The target was a bacterial DUF1874 domain-containing protein.

Target sequence: MKLGLLNTSICTACGTFKLEDLTIEEAKKIAKENKNNLLSAIGHDSTAEIMSEILEVPVEVNRIQFVQEAGQAALVFKILGRPKEGQILDKKAVEEIGYKFQLLGRLD

Starting nanobody (VHH) sequence: DVQLVESGGGLVQPGGSLRLSCVASGFHILLYITGWVRQAPGKGLEWVSEIYIGGKTYYADSVKGRFAISRDNAKNTLYLQMNRLKPEDTAVYYCARGEIRGLSNLYAGQGTQVTVSS

Predicted starting complex, target first:
């Protein structure tokens, strides 16, 4: 079962979900453990590039509708604010705004 | 259904190595603390090792430096690499899933026998 990569924490089905904040080091470790087992649902080049830099694994751009399966985990990249109008979204901008990673699990 | 199936046990001489496997179904091992406990003949359960959701590993003093816990999330499988085995390591080894603060007996498999003997 593949590890999802998302930029939003959303329940894609009826079920029991578990959402936990991760440290950046925990997110990096989980991403590296799953480097050959990723299913990206990251639709923007800039987001995928930023996530790749932070996690130190390649994150693909993949414009799919992610539907989380029972038992599936997803690593969620969450930007903690809005970029300024016209701001180019790069790693430096994301660090200024603030970001975190979360682990979203579907239990059933 | 939640299931844990251990394998890889056997008879080995002192100083030898074994790798235990635990295939999980009904849940994803990344979402829980998972680990190993063991029961030597005539004794209670002894905690051996665990791996936390974020990947940090912990070991009982009696196995530290000799045993290595790992996981393969793609196969939903937990491993215990056991090196430099001693007669004192003889036990049934159980894979277990924990909740908040560690492993619990709520979800453990049937066990796999490890015997270390000359």
């Amino acid at each position: 079962m593949k590890l999802g990569l998302l930029n939003t924490s959303i329940c894609t089905a009826c079920g029991t979900f578990k959402l936990e904040d991760l440290t950046i080091e925990e997110a990096k470790k989980i991403a590296k453990e799953n480097k050959n087992n990723l299913l990206s649902a990251i639709g923007h080049d800039s987001t995928a590039e930023i996530m790749s830099e932070i996690l130190e694994v390649p994150v693909e751009v993949n414009r799919i509708q992610f539907v989380q399966e029972a038992g599936q985990a997803a690593l969620v990249f969450k930007i903690l604010g809005r970029p300024k109008e016209g701001q180019i979204l790069d790693k430096k901008a994301v660090e200024e705004i603030g970001y975190k990673f979360q682990l979203l699990g579907r239990l059933d | 259904d939640v299931q844990l199936v251990e394998s890889g046990g056997g008879l080995v001489q002192p100083g030898g190595s074994l790798r235990l496997s635990c295939v999980a179904s009904g849940f994803h091992i990344l979402l829980y603390i998972t680990g190993w406990v063991r029961q030597a003949p005539g004794k209670g359960l002894e905690w051996v090792s665990e791996i936390y959701i974020g990947g940090k590993t912990y070991y009982a003093d009696s196995v530290k430096g000799r045993f290595a816990i790992s996981r393969d999330n793609a196969k939903n499988t937990l491993y215990l690499q056991m090196n430099r085995l001693k007669p004192e390591d003889t036990a049934v080894y159980y894979c277990a899933r924990g909740e908040i603060r560690g492993l619990s007996n709520l979800y453990a498999g049937q066990g796999t026998q490890v015997t270390v003997s000359s």

All structures and binding outcomes described here were computed, and none was measured experimentally.

## Mutant 1: L31→S

The first replacement was L31→S in the binder's first hypervariable loop (residues are numbered sequentially, not by an antibody scheme). L31 had rested against target A73, L103 and G105 and made a backbone hydrogen bond to target K18. The mutant ranked worse than the starting design and was dropped. It could not be placed reliably on the target, plausibly because the small, polar serine could not cover this nonpolar patch.

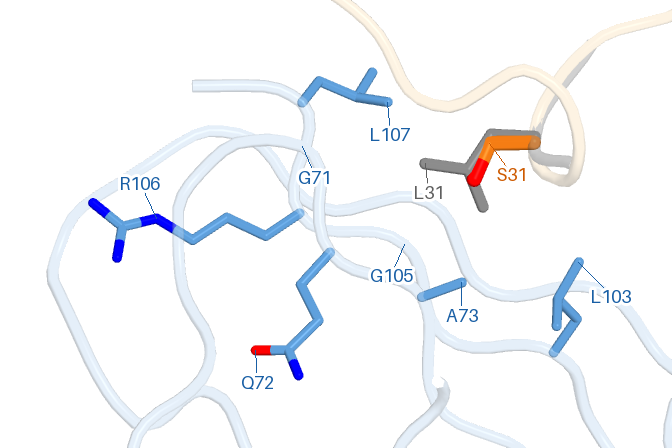
L31→S laid onto the earlier pose, with the old side chain in gray, the new one in orange and target residues, including A73, L103 and G105, in blue. Each close-up shows one of several predicted models, with close polar atoms joined by dashes; only those that persist from model to model count as bonds in the text.

## Mutant 2: L31→F and G54→D

L31→F put an aromatic ring at the same position, while G54→D added a charge in the second loop, where glycine had grazed target E26, K29 and I30. Predicted binding was weaker, and the starting design stayed. No dependable pose emerged. The ring may have been too bulky, or the aspartate repelled by target E26, but the two effects could not be separated.

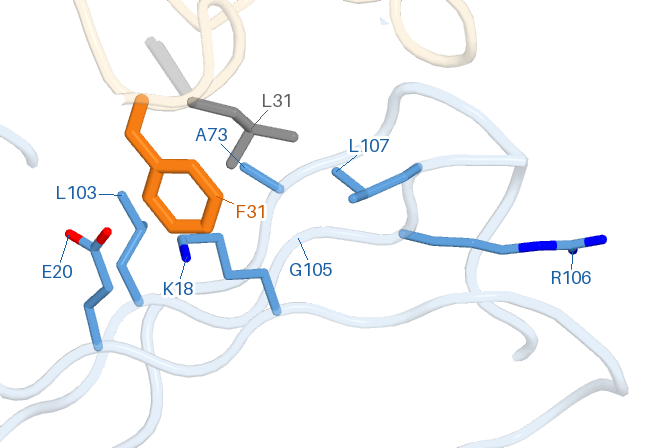
L31→F with target K18, A73, L103 and G105.

## Mutant 3: Y32→L

Binder Y32, which only brushed target L107, was exchanged for leucine. This mutant scored below the starting design and was discarded. Its position on the target was uncertain. Leucine lacks both the ring and the hydroxyl of tyrosine, but the slight original contact did not explain the loss.

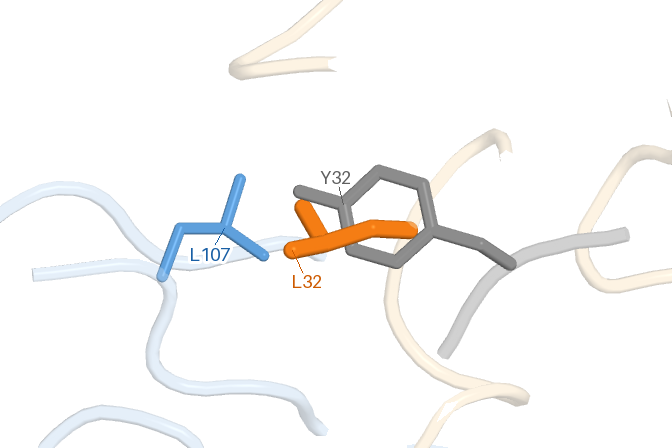
Y32→L beside target L107.

## Mutant 4: L31→I

L31→I exchanged the leucine lying on target A73, L103 and G105 for its isomer, which branches closer to the backbone. The modelled interface improved, and this became the best design so far.

The pose shifted, and I31 added target G71 and L107 to those packing partners while giving up the hydrogen bond to K18. Binder F27 settled against target G71, and binder H28 gained hydrogen bonds to the backbone of target M1 and G71, although the salt bridge from binder R71 to target E33 was lost. Since the isomers are similarly hydrophobic, shape probably made the difference by reseating the loop against the target's strands.

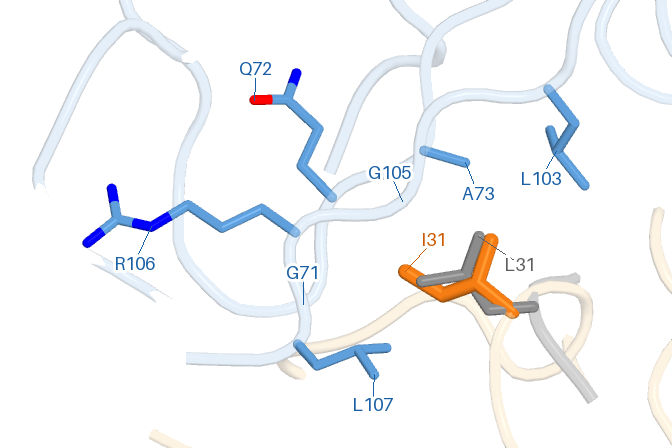
L31→I among target G71, A73, L103, G105 and L107.

## Mutant 5: Y32→D

In the new pose, binder Y32 lay against target G71 and L107 and hydrogen-bonded to the L107 backbone. Its replacement by aspartate was predicted to be harmful and was not kept. D32 still touched L107 and formed a salt bridge with target K18, but the binder moved, and its H28 left target M1 and Q72 for N34. The new contacts apparently did not compensate for losing the ring and displacing the loop.

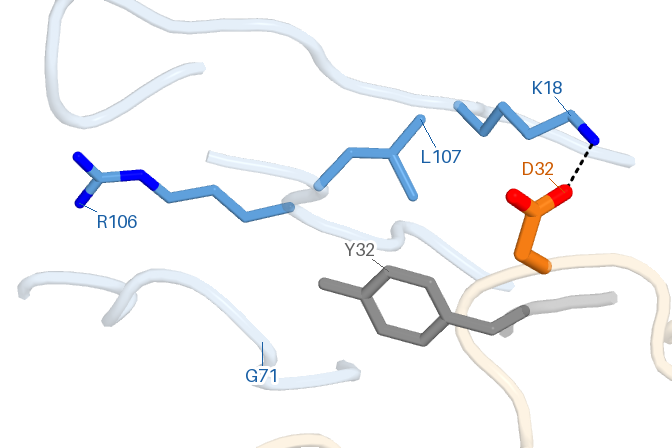
Y32→D with target K18, G71 and L107.

## Mutant 6: F27→P and Y32→P

F27→P and Y32→P replaced two aromatic binder residues that both touched target G71, with Y32 also holding L107. The mutant ranked far worse than the best design so far. No credible pose was found. Proline restricts the backbone and lacks an amide hydrogen, so the pair may have distorted the loop as well as removing its packing surface.

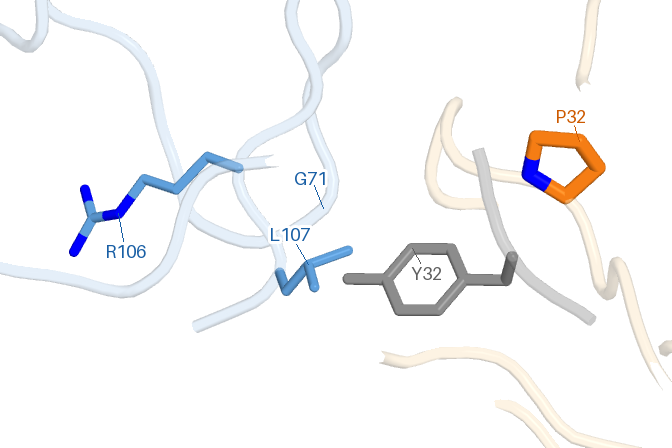
Y32→P near target G71, R106 and L107.

## Mutant 7: H28→F and I33→D

H28→F was combined with I33→D. Binder H28 had contacted target M1, Q72 and A73 and hydrogen-bonded to the backbone of M1, A73 and G71, whereas binder I33 had no steady partner. Predicted binding was essentially unchanged, and neither replacement was carried forward.

F28 kept the main-chain bond to G71 and spread onto target K2 and L3, while D33 merely skimmed target K18. Binder L30 lost its contact with target A73, and binder E99 no longer lay near the like-charged target D108. Such gains and losses may have cancelled.

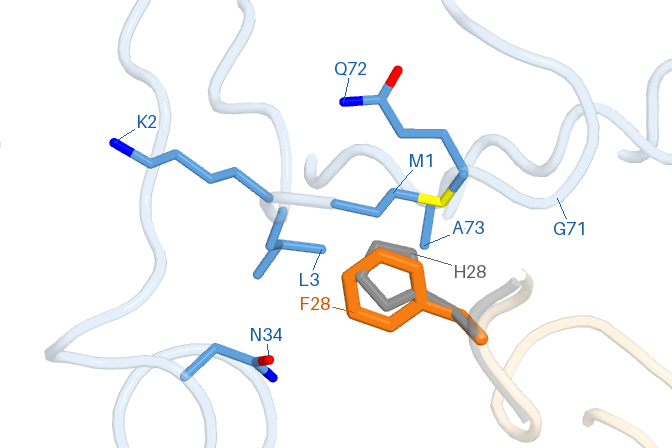
H28→F with target M1, K2, L3, Q72 and A73.

## Mutant 8: I53→R

I53→R introduced a long, positive side chain in the binder's second loop, where isoleucine had leaned on target K18. The mutant scored about level with the best design so far, which was retained. R53 lay along target E20 and formed a salt bridge with it. Exposed ion pairs often yield little because both partners must shed water, which could explain the neutral result.

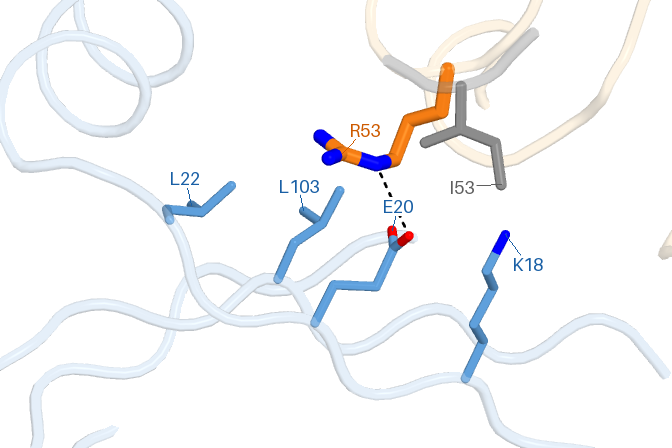
I53→R near target K18, E20 and L103.

## Mutant 9: H28→I and Y32→R

H28→I removed the binder histidine bonded to the backbone of target M1 and A73, and Y32→R removed the tyrosine lying on target G71 and L107. The modelled interface deteriorated sharply, and the pair was rejected. The binder had no well-defined placement, perhaps because two ring-bearing, hydrogen-bonding anchors had gone at once. Neither replacement could be blamed individually.

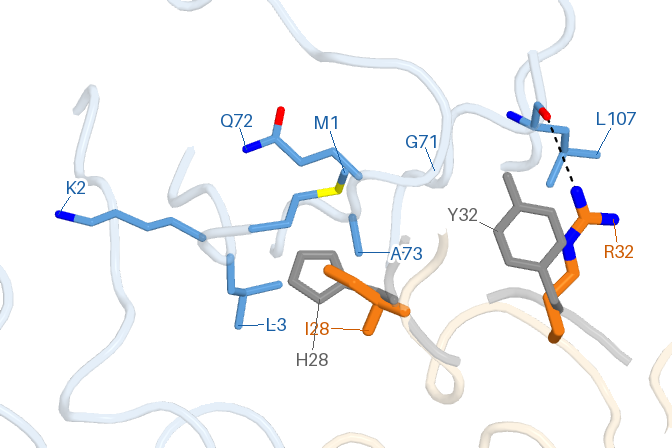
H28→I and Y32→R with target M1, G71, A73 and L107.

## Mutant 10: H28→M and L30→V

H28→M changed the binder residue facing target M1, Q72 and A73, and L30→V shortened the one resting on target A73 and L103. Together they were predicted to be harmless but brought no gain, and were not adopted. M28 kept the main-chain bond to target G71 and also reached K2 and L3, whereas V30 scarcely met target I30, A73 and L103. Broader packing at one position may have offset thinner packing at the other.

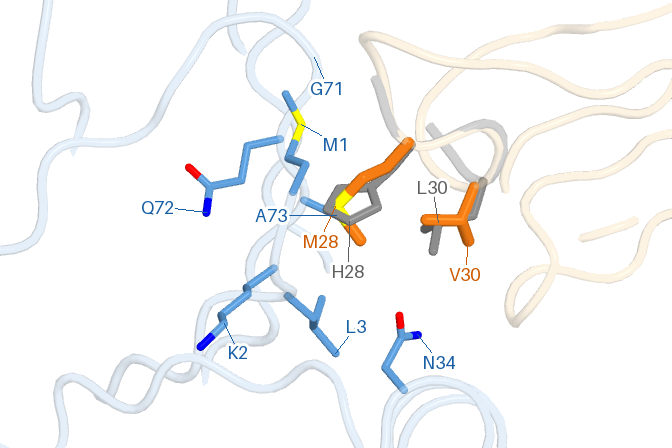
H28→M and L30→V with target M1, K2, L3 and A73.

## Mutant 11: L30→F and I53→R

L30→F enlarged the binder side chain on target A73 and L103, and I53→R again replaced the isoleucine touching target K18. Predicted binding was stronger, and both replacements entered the best design so far.

F30 kept the leucine's partners and reached target I30, spanning the gap from the strands to a helix. R53 formed its salt bridge with target E20 and also touched L103. Because I53→R alone had been neutral, the gain probably depended on the ring filling this hydrophobic site, either by itself or in cooperation with the arginine.

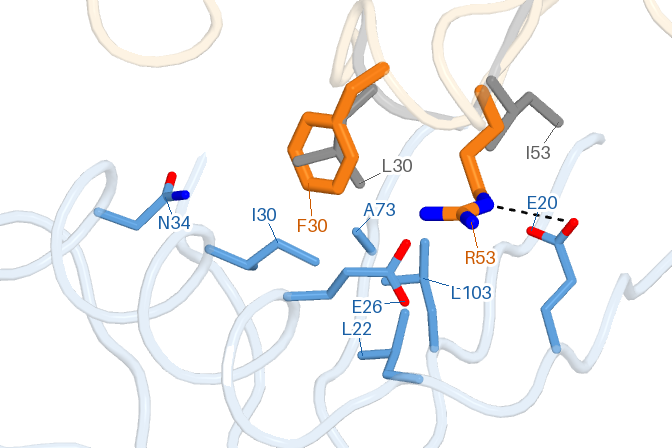
L30→F and I53→R with target E20, I30, A73 and L103.

## Mutant 12: I29→L and I33→E

I29→L and I33→E altered two binder residues that had no persistent contact with the target. The mutant ranked better and became the best design so far.

Neither new side chain engaged the target steadily, so the effect seemed indirect. Binder N73 gained a hydrogen bond to target E33, and binder E99 was no longer close to target D108, although binder Y32 lost a bond to the target G71 backbone. A small adjustment of the loop may have been responsible, but the contacts did not reveal which replacement mattered.

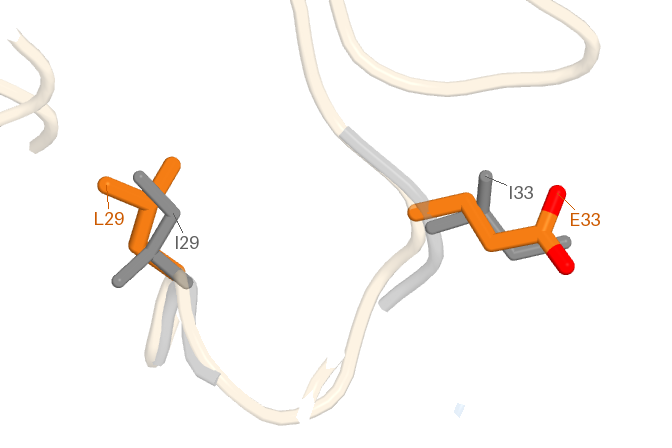
I29→L and I33→E, with no target residue near enough to be drawn.

## Mutant 13: G26→M and H28→Y

G26→M added a side chain where the binder lightly touched target M1 and A70, and H28→Y enlarged the ring held against target M1, Q72 and A73. The pair scored below the best design so far and was set aside.

M26 remained peripheral. Y28 extended onto target K2 and L3 and hydrogen-bonded to N34 and the backbone of M1 and L3, but binder N73 lost its hold on target E33. Richer local contacts may thus have come at the expense of fit elsewhere, although the loss of glycine's flexibility could also have contributed.

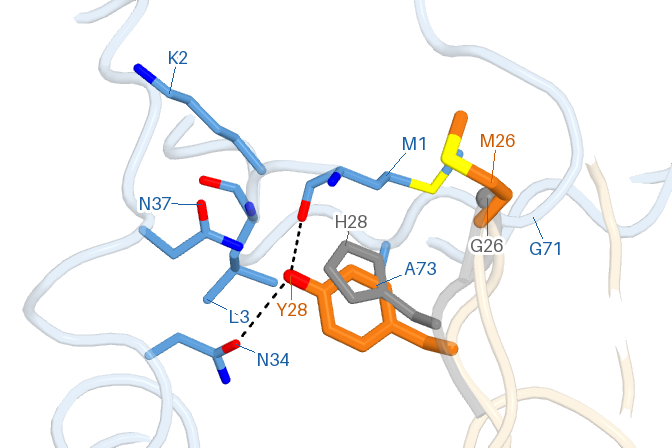
H28→Y and G26→M with target M1, K2, L3 and N34.

## Mutant 14: I31→P and L106→I

I31→P replaced the binder residue seated on target G71, A73, G105 and L107, while L106→I changed one with no stable target contact. Predicted binding was far weaker, and neither was kept. The complex could not be modelled with confidence. Proline in the middle of the contact loop was the likelier cause, though it was not tested alone.

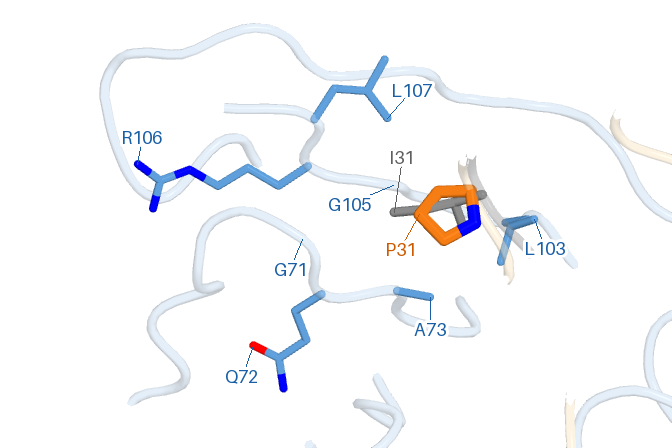
I31→P laid onto the earlier pose, with target G71, A73, G105 and L107.

## Mutant 15: G26→V and Y32→H

G26→V altered the binder glycine bordering target M1 and A70, and Y32→H put a smaller, more polar ring in place of the tyrosine on target G71 and L107. This mutant scored far below the best design so far.

V26 made only glancing contact. H32 still touched L107 but lost both the bond to its backbone and the packing on G71, and the bond from binder N73 to target E33 disappeared. Histidine probably lacked tyrosine's reach, in keeping with the other losses at position 32, but valine may also have strained the loop.

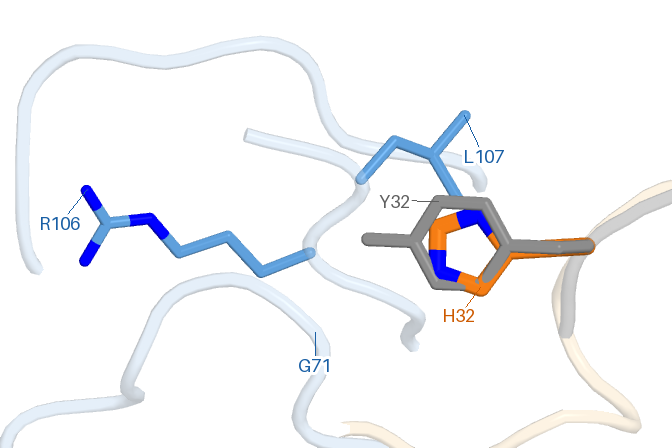
Y32→H beside target G71, R106 and L107.

## Mutant 16: H28→F

H28→F was now made alone, removing the binder imidazole bonded to the backbone of target M1 and A73. The modelled interface deteriorated, so histidine stayed. F28 again reached target K2 and L3 and kept the main-chain bond to G71, but its ring could not replace the histidine's hydrogen bonds, and binder N73 parted from target E33. The design on which mutant 7 was built had no such N73 bond to lose, which might explain that earlier neutral result.

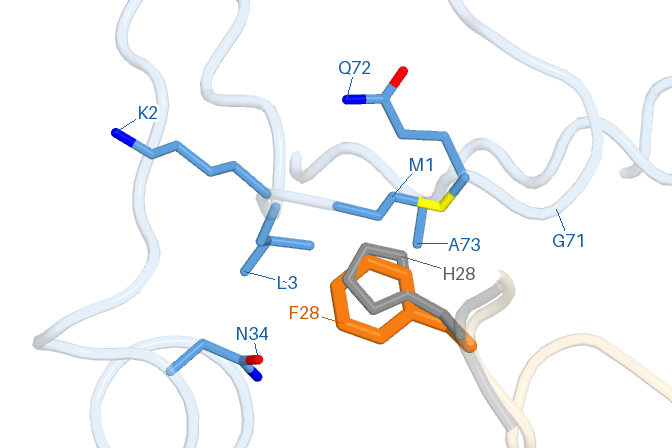
H28→F among target M1, K2, L3, G71 and A73.

## Mutant 17: I31→G

I31→G deleted the binder side chain that covered target G71, A73, G105 and L107. It was predicted to be very harmful and was rejected. No reliable pose remained, presumably because glycine left the patch uncovered and made the loop more flexible.

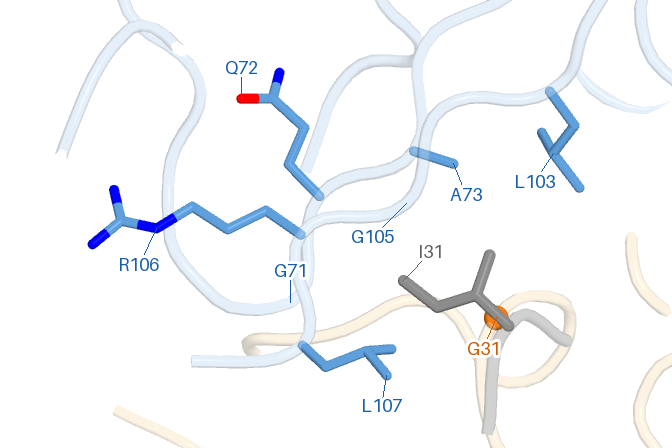
I31→G laid onto the earlier pose, with target G71, A73, G105 and L107.

## What the target wants from a binder

The best design overall was mutant 12, carrying I29→L, L30→F, L31→I, I33→E and I53→R. It ranked far better than the starting design, and its interface was predicted with moderate confidence.

Final sequence: DVQLVESGGGLVQPGGSLRLSCVASGFHLFIYETGWVRQAPGKGLEWVSEIYRGGKTYYADSVKGRFAISRDNAKNTLYLQMNRLKPEDTAVYYCARGEIRGLSNLYAGQGTQVTVSS

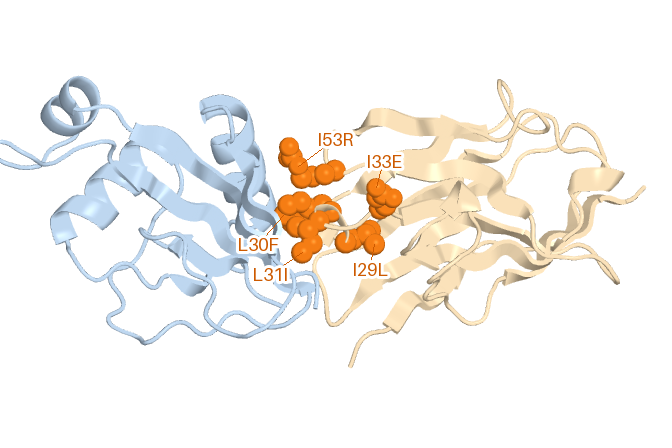
The final complex, with the target in pale blue, the binder in pale orange and side chains that differ from the start as orange spheres.

The predictions favored a binder whose first loop covered the nonpolar surface around target A73, L103 and G105 and hydrogen-bonded to the exposed backbone at its edges. Binder position 31 was best served by isoleucine, and position 30 by a large hydrophobic residue, phenylalanine, that reached target I30. On either side, binder H28 and Y32 combined ring packing with bonds to the target backbone, while F27 rested on target G71.

Further out, binder R53 paired with target E20, though it gave no gain alone, and binder N73 and A74 met target E33. Binder L29 and E33 were favored as a pair despite making no steady contact.

The predictions argued against small or polar residues at position 31, prolines in the contact loop and replacement of Y32, which ranked worse in every mutant that included it. Exchanging H28 for a bulkier or more hydrophobic residue never improved predicted binding, even when it added contacts.